# Nanobody substitutions against ribosomal protein uL22

The target is large ribosomal subunit protein uL22 from Parafrankia sp.

Target sequence: MADDLVDGLTRAGLPGAKATARYVHTSPTKARRVVDLVRGRSASEALDILRFAPQAASTDVYKVVASAVANAENNHNLDPATLWIGAAYVDEGPTLKRIRPRAQGRAYRIRKRTSHITVVVESREPVSTGAGARTTRRAR

Starting nanobody, numbered sequentially like the target: DVQLQASGGGSVQAGGSLRLSCVASQNISGMHFVGWYRQVPGSQRERVALIFPEHITYAGSVEGRFTISRDNAKNSIYLQMNNLKPEDSAVYYCRAFRRNDYWGQGTQVTVSS

Modelled complex:
Amino acid sequence: MADDLVDGLTRAGLPGAKATARYVHTSPTKARRVVDLVRGRSASEALDILRFAPQAASTDVYKVVASAVANAENNHNLDPATLWIGAAYVDEGPTLKRIRPRAQGRAYRIRKRTSHITVVVESREPVSTGAGARTTRRAR
Amino acid sequence: DVQLQASGGGSVQAGGSLRLSCVASQNISGMHFVGWYRQVPGSQRERVALIFPEHITYAGSVEGRFTISRDNAKNSIYLQMNNLKPEDSAVYYCRAFRRNDYWGQGTQVTVSS
Repeated sequence: MADDLVDGLTRAGLPGAKATARYVHTSPTKARRVVDLVRGRSASEALDILRFAPQAASTDVYKVVASAVANAENNHNLDPATLWIGAAYVDEGPTLKRIRPRAQGRAYRIRKRTSHITVVVESREPVSTGAGARTTRRAR
Repeated sequence: DVQLQASGGGSVQAGGSLRLSCVASQNISGMHFVGWYRQVPGSQRERVALIFPEHITYAGSVEGRFTISRDNAKNSIYLQMNNLKPEDSAVYYCRAFRRNDYWGQGTQVTVSS
């Protein structure tokens, strides 16, 4: 209920960012099962899990995680290599209902549940030892 | 282990163009992101452009002038830099990340007035 981010900080007090996909064409139950696989993991592990997960909803959750990572880097200059999934949840979207005529004259309903998927990432690096810290994190 | 080799830097007059290339020693199609950073001596390394699976991001100062691209068949990442300005002068580093963080050695870009 409290905002996922306040002044750019997650509920854990860490710099972070979020992404939400609304009106995703998957049921909330299916989306939650996928979200549960990655909650609390590093963003790197989450993306690997989701890329190879067999569930149809994994593609949708993958895109949301990837977007949250991109938002953290683009909007807050956070190093995407340091990001972890601090929160992940699914809200119910509207249920789409449609009446279809049938050749036999009977109408029937098509119900299609939708979901809103939210992922919050946070940077879990030690507090920087200083602005301009020479602590370049070069590979090698 | 992935080695990244950056090239294409050089000296150019303001308003000119350069194209940077970064060639990886191994397949980089599985990386969570790839891209370019730059660093002016005495400053922290800053993001120039990154490719994520569904997004491309640019620093505000280069948007509209620089274009990042990749060619997975050649294991390469490119940065087309147009309308270069003196403030674009820096060492440009390519980066590729999945679990390990790989950086190129850098290529110098110098833009004179």

All structures and effects described here come from comparing computational predictions, and none has been measured.

## CDR2 and the acidic residues of the target

The first trial changes Y to Q at position 58 of the binder, and the variant ranks better than the starting design. The tyrosine, in CDR2, only grazes the target's N74, and the glutamine does the same. A smaller, flexible polar side chain may sit more easily at this margin, but the contacts do not explain the gain. Q58 is carried forward in the working design, against which the next substitution is judged.

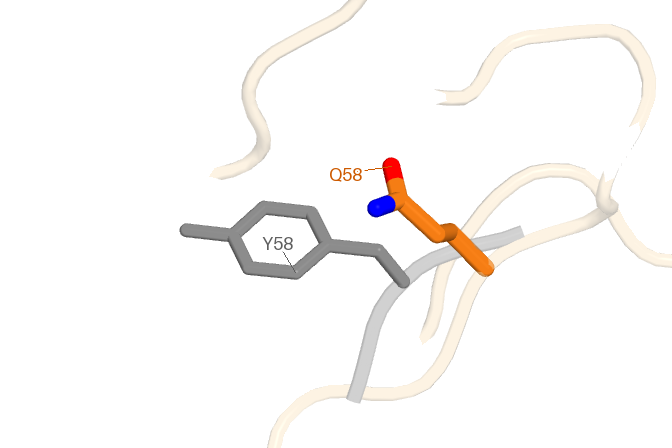
Y to Q at position 58, with no target residue near enough to draw; in the close-ups, old side chains are gray, new ones orange and target residues blue. Dashes in these pictures mark polar contacts in a single prediction; only those that persist from model to model count as bonds in the text.

Substituting P to V at position 53, also in CDR2, gives a poorer predicted binder. Both side chains rest against the target's Y62 and A66, so valine finds no new partner. Meanwhile, the binder's F52 loses contact with the target's E73, and its E54 with the target's K63. Among these neighbours, replacing the rigid proline seems to disturb the loop without compensation, and P53 stays.

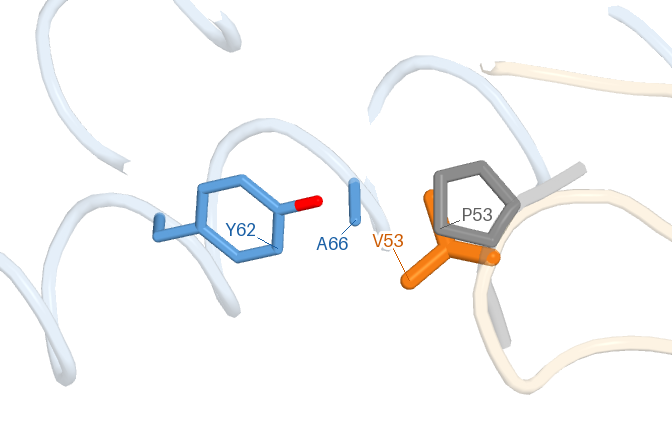
P to V at position 53, shown with the target's Y62 and A66.

The third trial combines L to G at position 50 with R to H at position 99, and the pair ranks far worse. In CDR2, L50 lies against the target's E73, whereas glycine has no side chain and makes no lasting contact. In CDR3, the salt bridge from R99 to the target's D48 gives way to hydrogen bonds from histidine to S44 and D48. The binder also moves on the target, bringing its D101 near the like charge of the target's D79. Lost packing and less favorable electrostatics are both plausible causes, but this trial cannot separate the substitutions, and neither is kept.

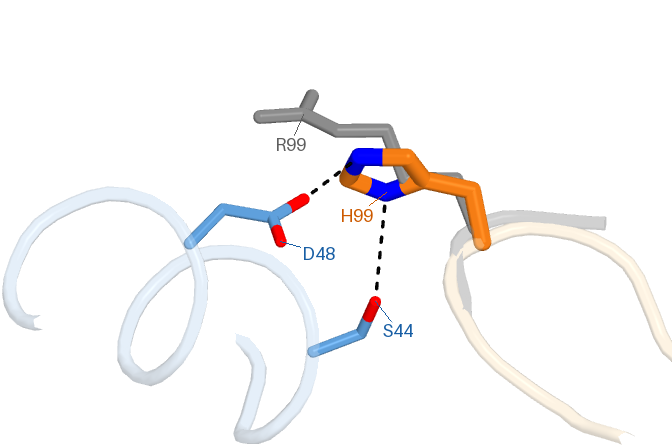
R to H at position 99, shown with the target's S44 and D48.

With T to D at position 57, the design again becomes a far poorer predicted binder. The CDR2 threonine donates a hydrogen bond to the target's E73 and leans on N74. With aspartate, the complex has no reliable predicted arrangement, so no new contacts can be described. Removing a hydroxyl donor and placing a negative charge beside a glutamate is a likely explanation. The working design retains T57.

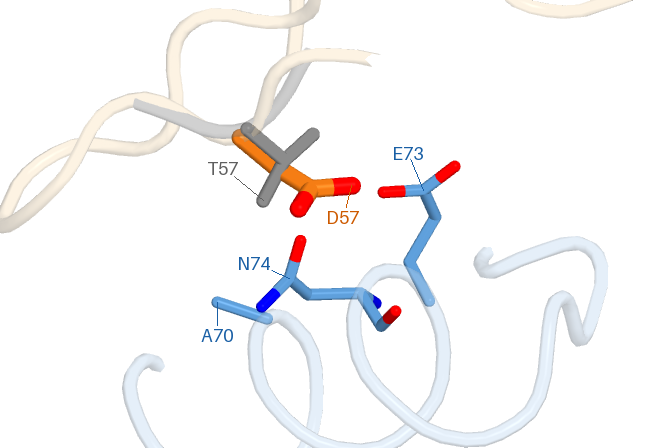
T to D at position 57, with the variant overlaid on the earlier design's pose beside the target's A70, E73 and N74.

## The end of CDR3 and the surface around target E73 and P80

Changing D to E at position 101 leaves the ranking about the same. The aspartate, near the end of CDR3, has no persistent partner on the target, while the longer glutamate reaches R137 near the target's C terminus. That contact lies outside the main site and appears to add little, despite the opposite charges. The substitution is not adopted.

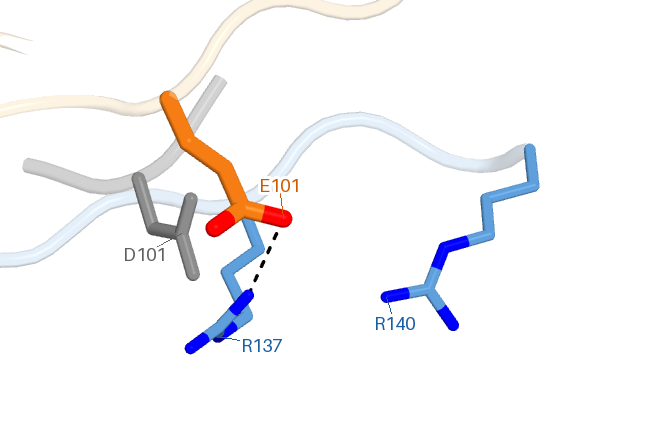
D to E at position 101, shown with the target's R137 and R140.

The sixth trial, F to Q at position 33, ranks far worse. This CDR1 phenylalanine sits against P80 in a target loop, a favorable type of pairing between an aromatic ring and the nonpolar ring of proline. With glutamine, the placement of the binder becomes uncertain. A polar amide presumably cannot replace the broad hydrophobic surface, and F33 remains.

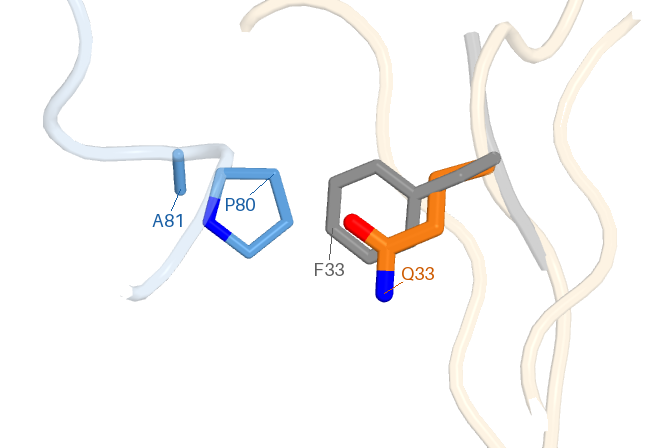
F to Q at position 33, with the variant overlaid on the earlier design's pose beside the target's P80 and A81.

A far poorer predicted binder also results from L to Q at position 50. The leucine's contact with the target's E73 has no describable counterpart, because the variant cannot be placed dependably. Although glutamate ends in a charge, its stem is nonpolar and can pack with leucine. Since this substitution stands alone, it suggests that L50 matters in its own right and that its loss may have contributed in the third trial. L50 is retained.

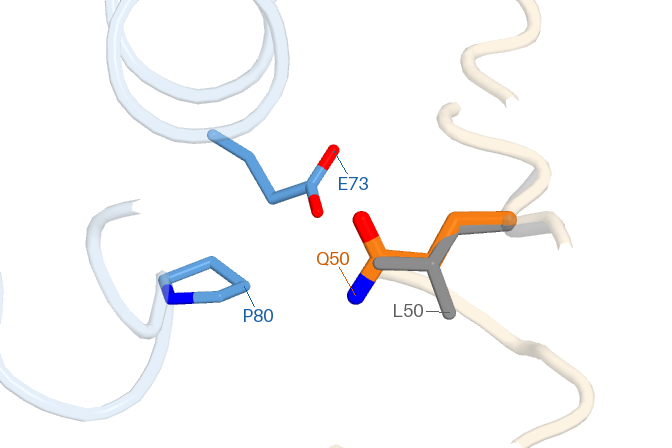
L to Q at position 50, with the variant overlaid on the earlier design's pose beside the target's E73 and P80.

## CDR2 along the target helix from Y62 to N74

The eighth trial pairs F to I at position 52 with H to F at position 55, and the result is a better predicted binder. Isoleucine preserves the phenylalanine's contacts with the target's V69, A70 and E73, but no longer reaches P80. At position 55, histidine's hydrogen bond to the target's S67 is given up, and the new ring covers A66 as well as S67 and A70. The small side chains on this helix face plausibly leave room for a flat nonpolar group.

The binder also settles differently. Its F33 gains the target's L47 and V69, and its L50 gains P80, while its P53 loses A66 and its F97 loses S44. Neither substitution can be credited alone, and both enter the working design.

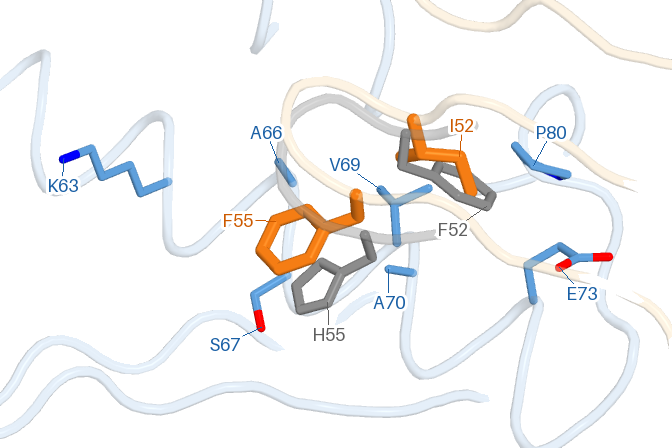
F to I at position 52 and H to F at position 55, shown with the target's helix residues from K63 to E73 and with P80.

When T to G at position 57 is tried on this design, the variant ranks worse. Threonine now touches the target's A70 and N74 and still hydrogen bonds to E73, whereas glycine only brushes E73 and N74. The binder's framework residue R47 also loses its hydrogen bond to the E73 backbone, and its E54 loses contact with the target's K63. The side chain at position 57 thus seems to help seat the surrounding residues, and threonine is kept.

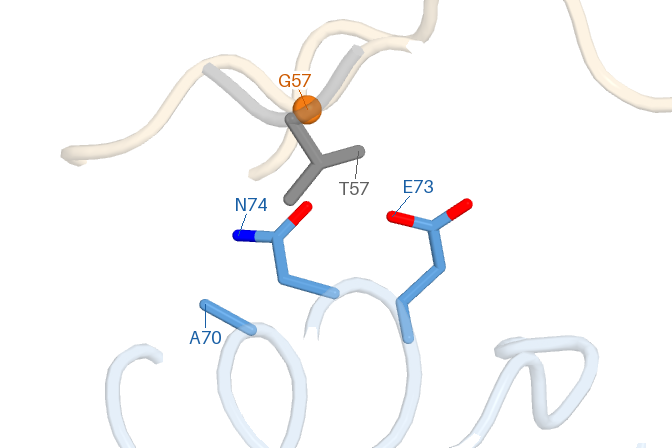
T to G at position 57, shown with the target's A70, E73 and N74.

The tenth trial makes the substitution T to P at position 57 and yields a poorer predicted binder. Proline keeps the contact with the target's N74 but loses A70 and cannot donate a hydrogen bond to E73. The binder's E54 again parts from K63, and new contacts from its F97 and R98 to the target's S44 and D48 do not make up the difference. Aspartate, glycine and proline all lack threonine's hydroxyl, which points to that group as a useful partner for E73. T57 stays.

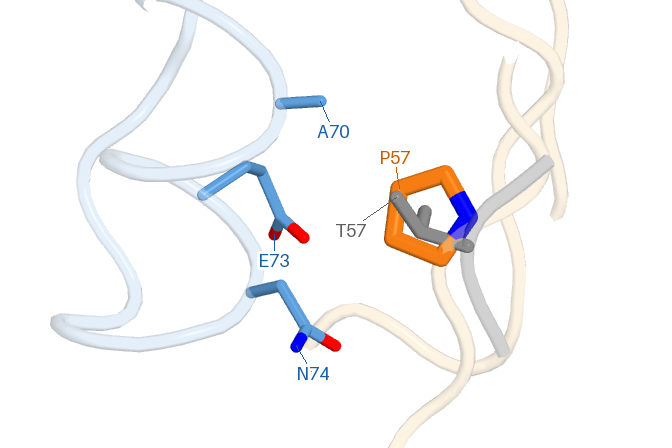
T to P at position 57, shown with the target's A70, E73 and N74.

## CDR1 and CDR3

Introducing G to W at position 30 makes a comparable predicted binder. The CDR1 glycine hydrogen bonds through its backbone to the target's R51, while tryptophan instead lays its side chain against the target's R51 and F52. One kind of contact appears to be exchanged for another of similar value, and the working design keeps glycine.

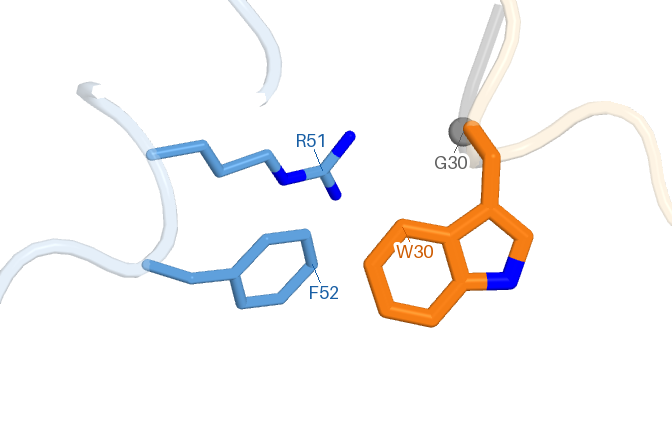
G to W at position 30, shown with the target's R51 and F52.

The ranking is likewise essentially unchanged by F to M at position 97 in CDR3. Phenylalanine touches the target's A81, and the flexible methionine reaches both P80 and A81. The binder's R98 and R99 gain packing against the target's D48, but its H32 loses a hydrogen bond to the S44 backbone. These changes may offset one another, and an aromatic ring does not seem essential here. Methionine is not carried forward.

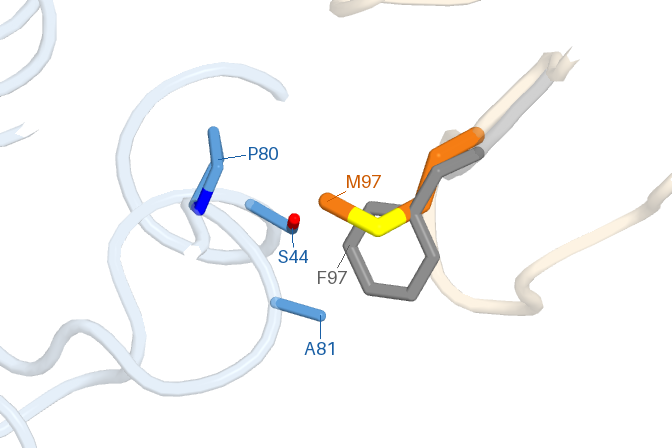
F to M at position 97, shown with the target's S44, P80 and A81.

In the thirteenth trial, N to S at position 100 ranks level with the working design. Neither side chain holds a consistent contact with the target, so exchanging one small polar residue for another at this CDR3 position has little to act on. N100 is left in place.

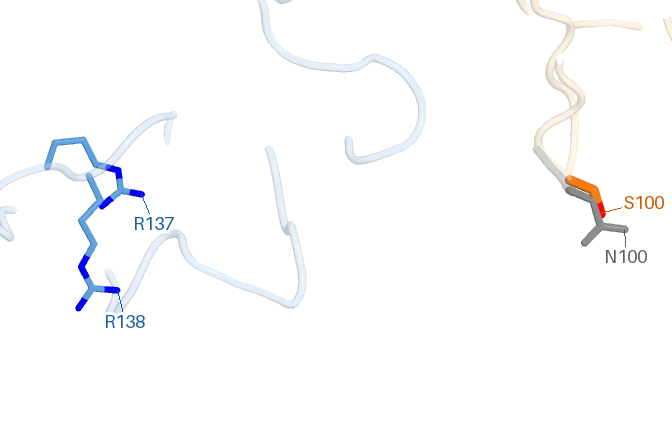
N to S at position 100, shown with the target's R137 and R138.

Substituting R to F at position 95 produces a far poorer predicted binder. The arginine, at the base of CDR3, forms a salt bridge with D79 in the target loop that also carries P80 and A81. The phenylalanine variant has no trustworthy modelled position on the target. An uncharged ring offers nothing to pair with the carboxylate, which suggests that this salt bridge anchors the complex. R95 is retained.

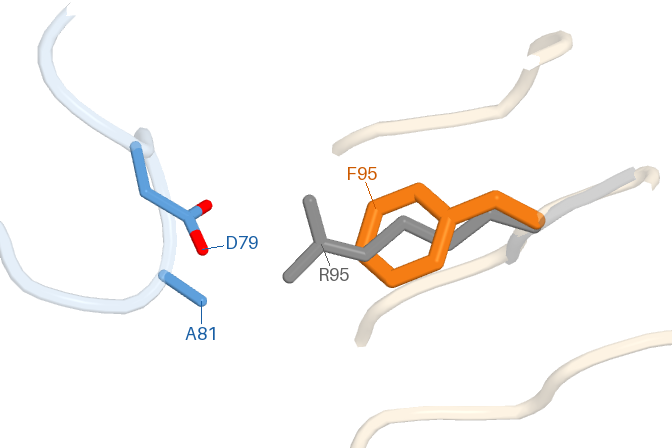
R to F at position 95, with the variant overlaid on the earlier design's pose beside the target's D79 and A81.

## The loops around target Y62, R51 and D48

The fifteenth trial repeats P to V at position 53, and this time the variant ranks better. With I52 and F55 nearby, proline touches only the target's Y62, whereas valine reaches L47, Y62 and A66. Elsewhere, the binder's F33 exchanges the target's L47 and V69 for A81, its F97 regains S44, and its L50 loses P80.

Valine added no partners in the second trial, but here it appears to fill a nonpolar space left by the repositioned loop. The value of a substitution can therefore depend on its neighbours. V53 joins the working design.

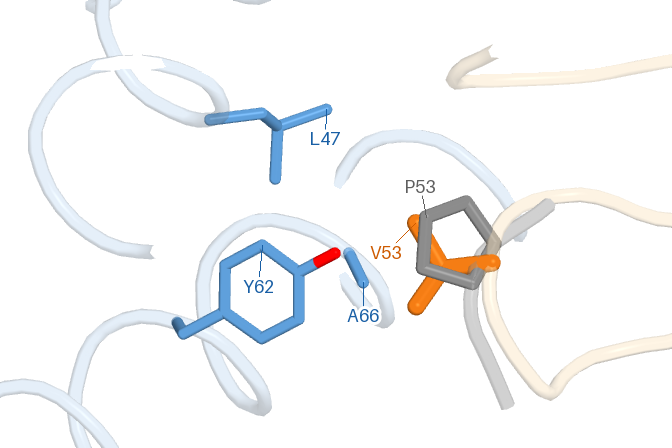
P to V at position 53, shown with the target's L47, Y62 and A66.

With G to Y at position 30, the design is neither a better nor a poorer predicted binder. The glycine's backbone hydrogen bond to the target's R51 is replaced by only a glancing contact. Together with the tryptophan variant, this suggests that the position tolerates bulk and that the hydrogen bond contributes little. G30 remains.

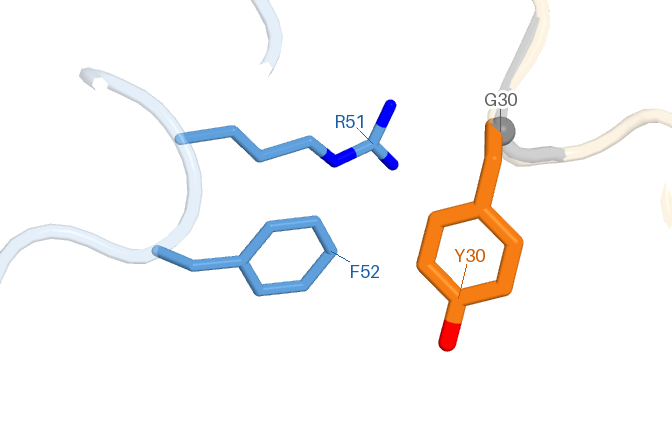
G to Y at position 30, shown with the target's R51 and F52.

The next trial joins F to H at position 97 with R to L at position 99, and the pair ranks about the same. Histidine keeps the contact with the target's A81 and turns the packing against S44 into a hydrogen bond. Leucine gives up the salt bridge to the target's D48 but lies against S44, E45, D48 and R140. The binder's S29 gains a backbone hydrogen bond to the target's R51, its L50 regains P80, and its R98 packs against D48 while escaping the like charge of R51. The R99 salt bridge thus seems dispensable in this combination, although opposing effects could be hidden. Neither substitution is kept.

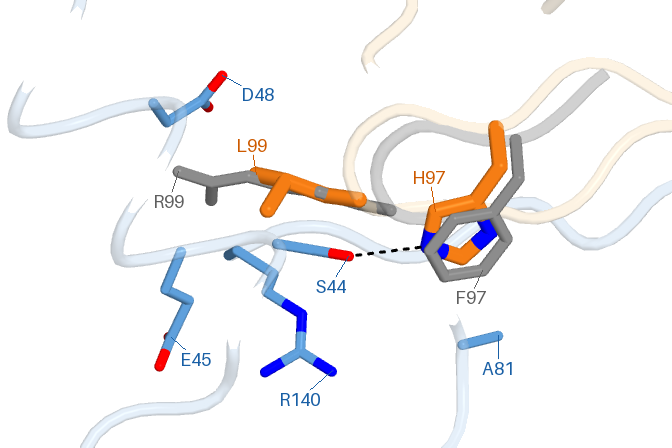
F to H at position 97 and R to L at position 99, shown with the target's S44, E45, D48, A81 and R140.

## The interface as a whole

The best design carries four CDR2 substitutions: F to I at position 52, P to V at position 53, H to F at position 55 and Y to Q at position 58. It is a far better predicted binder than the starting design, and its interface is modelled with confidence.

Final sequence: DVQLQASGGGSVQAGGSLRLSCVASQNISGMHFVGWYRQVPGSQRERVALIIVEFITQAGSVEGRFTISRDNAKNSIYLQMNNLKPEDSAVYYCRAFRRNDYWGQGTQVTVSS

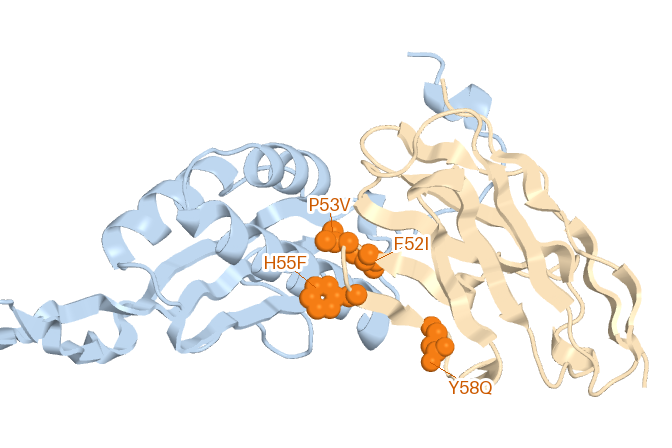
The final complex, with the target in pale blue, the binder in pale orange and the side chains that differ from the start as orange spheres.

The predictions favor a binder that covers the target's L47, Y62, A66, V69 and A70 with nonpolar side chains. Here these are I52 and F55, supported only as a pair, and V53, which helps only in their company. Beside them, the predictions favor an aromatic residue at binder position 33 against P80, leucine at 50 against E73, a small hydrogen bond donor at 57 for E73, and a positive charge at 95 for D79. Glutamine is preferred to tyrosine at 58, for reasons that remain unclear.

The binder's R47 also pairs with the target's E73, and its H32 and R98 engage S44 and D48, but none of these is tested by substitution. Binder positions 30, 97, 100 and 101 tolerate the alternatives tried without gain, while the evidence at 99 comes only from paired changes. The predictions argue most strongly against polar replacements such as glutamine at 33 or 50, a negative charge at 57 beside E73, and removal of the arginine that meets D79.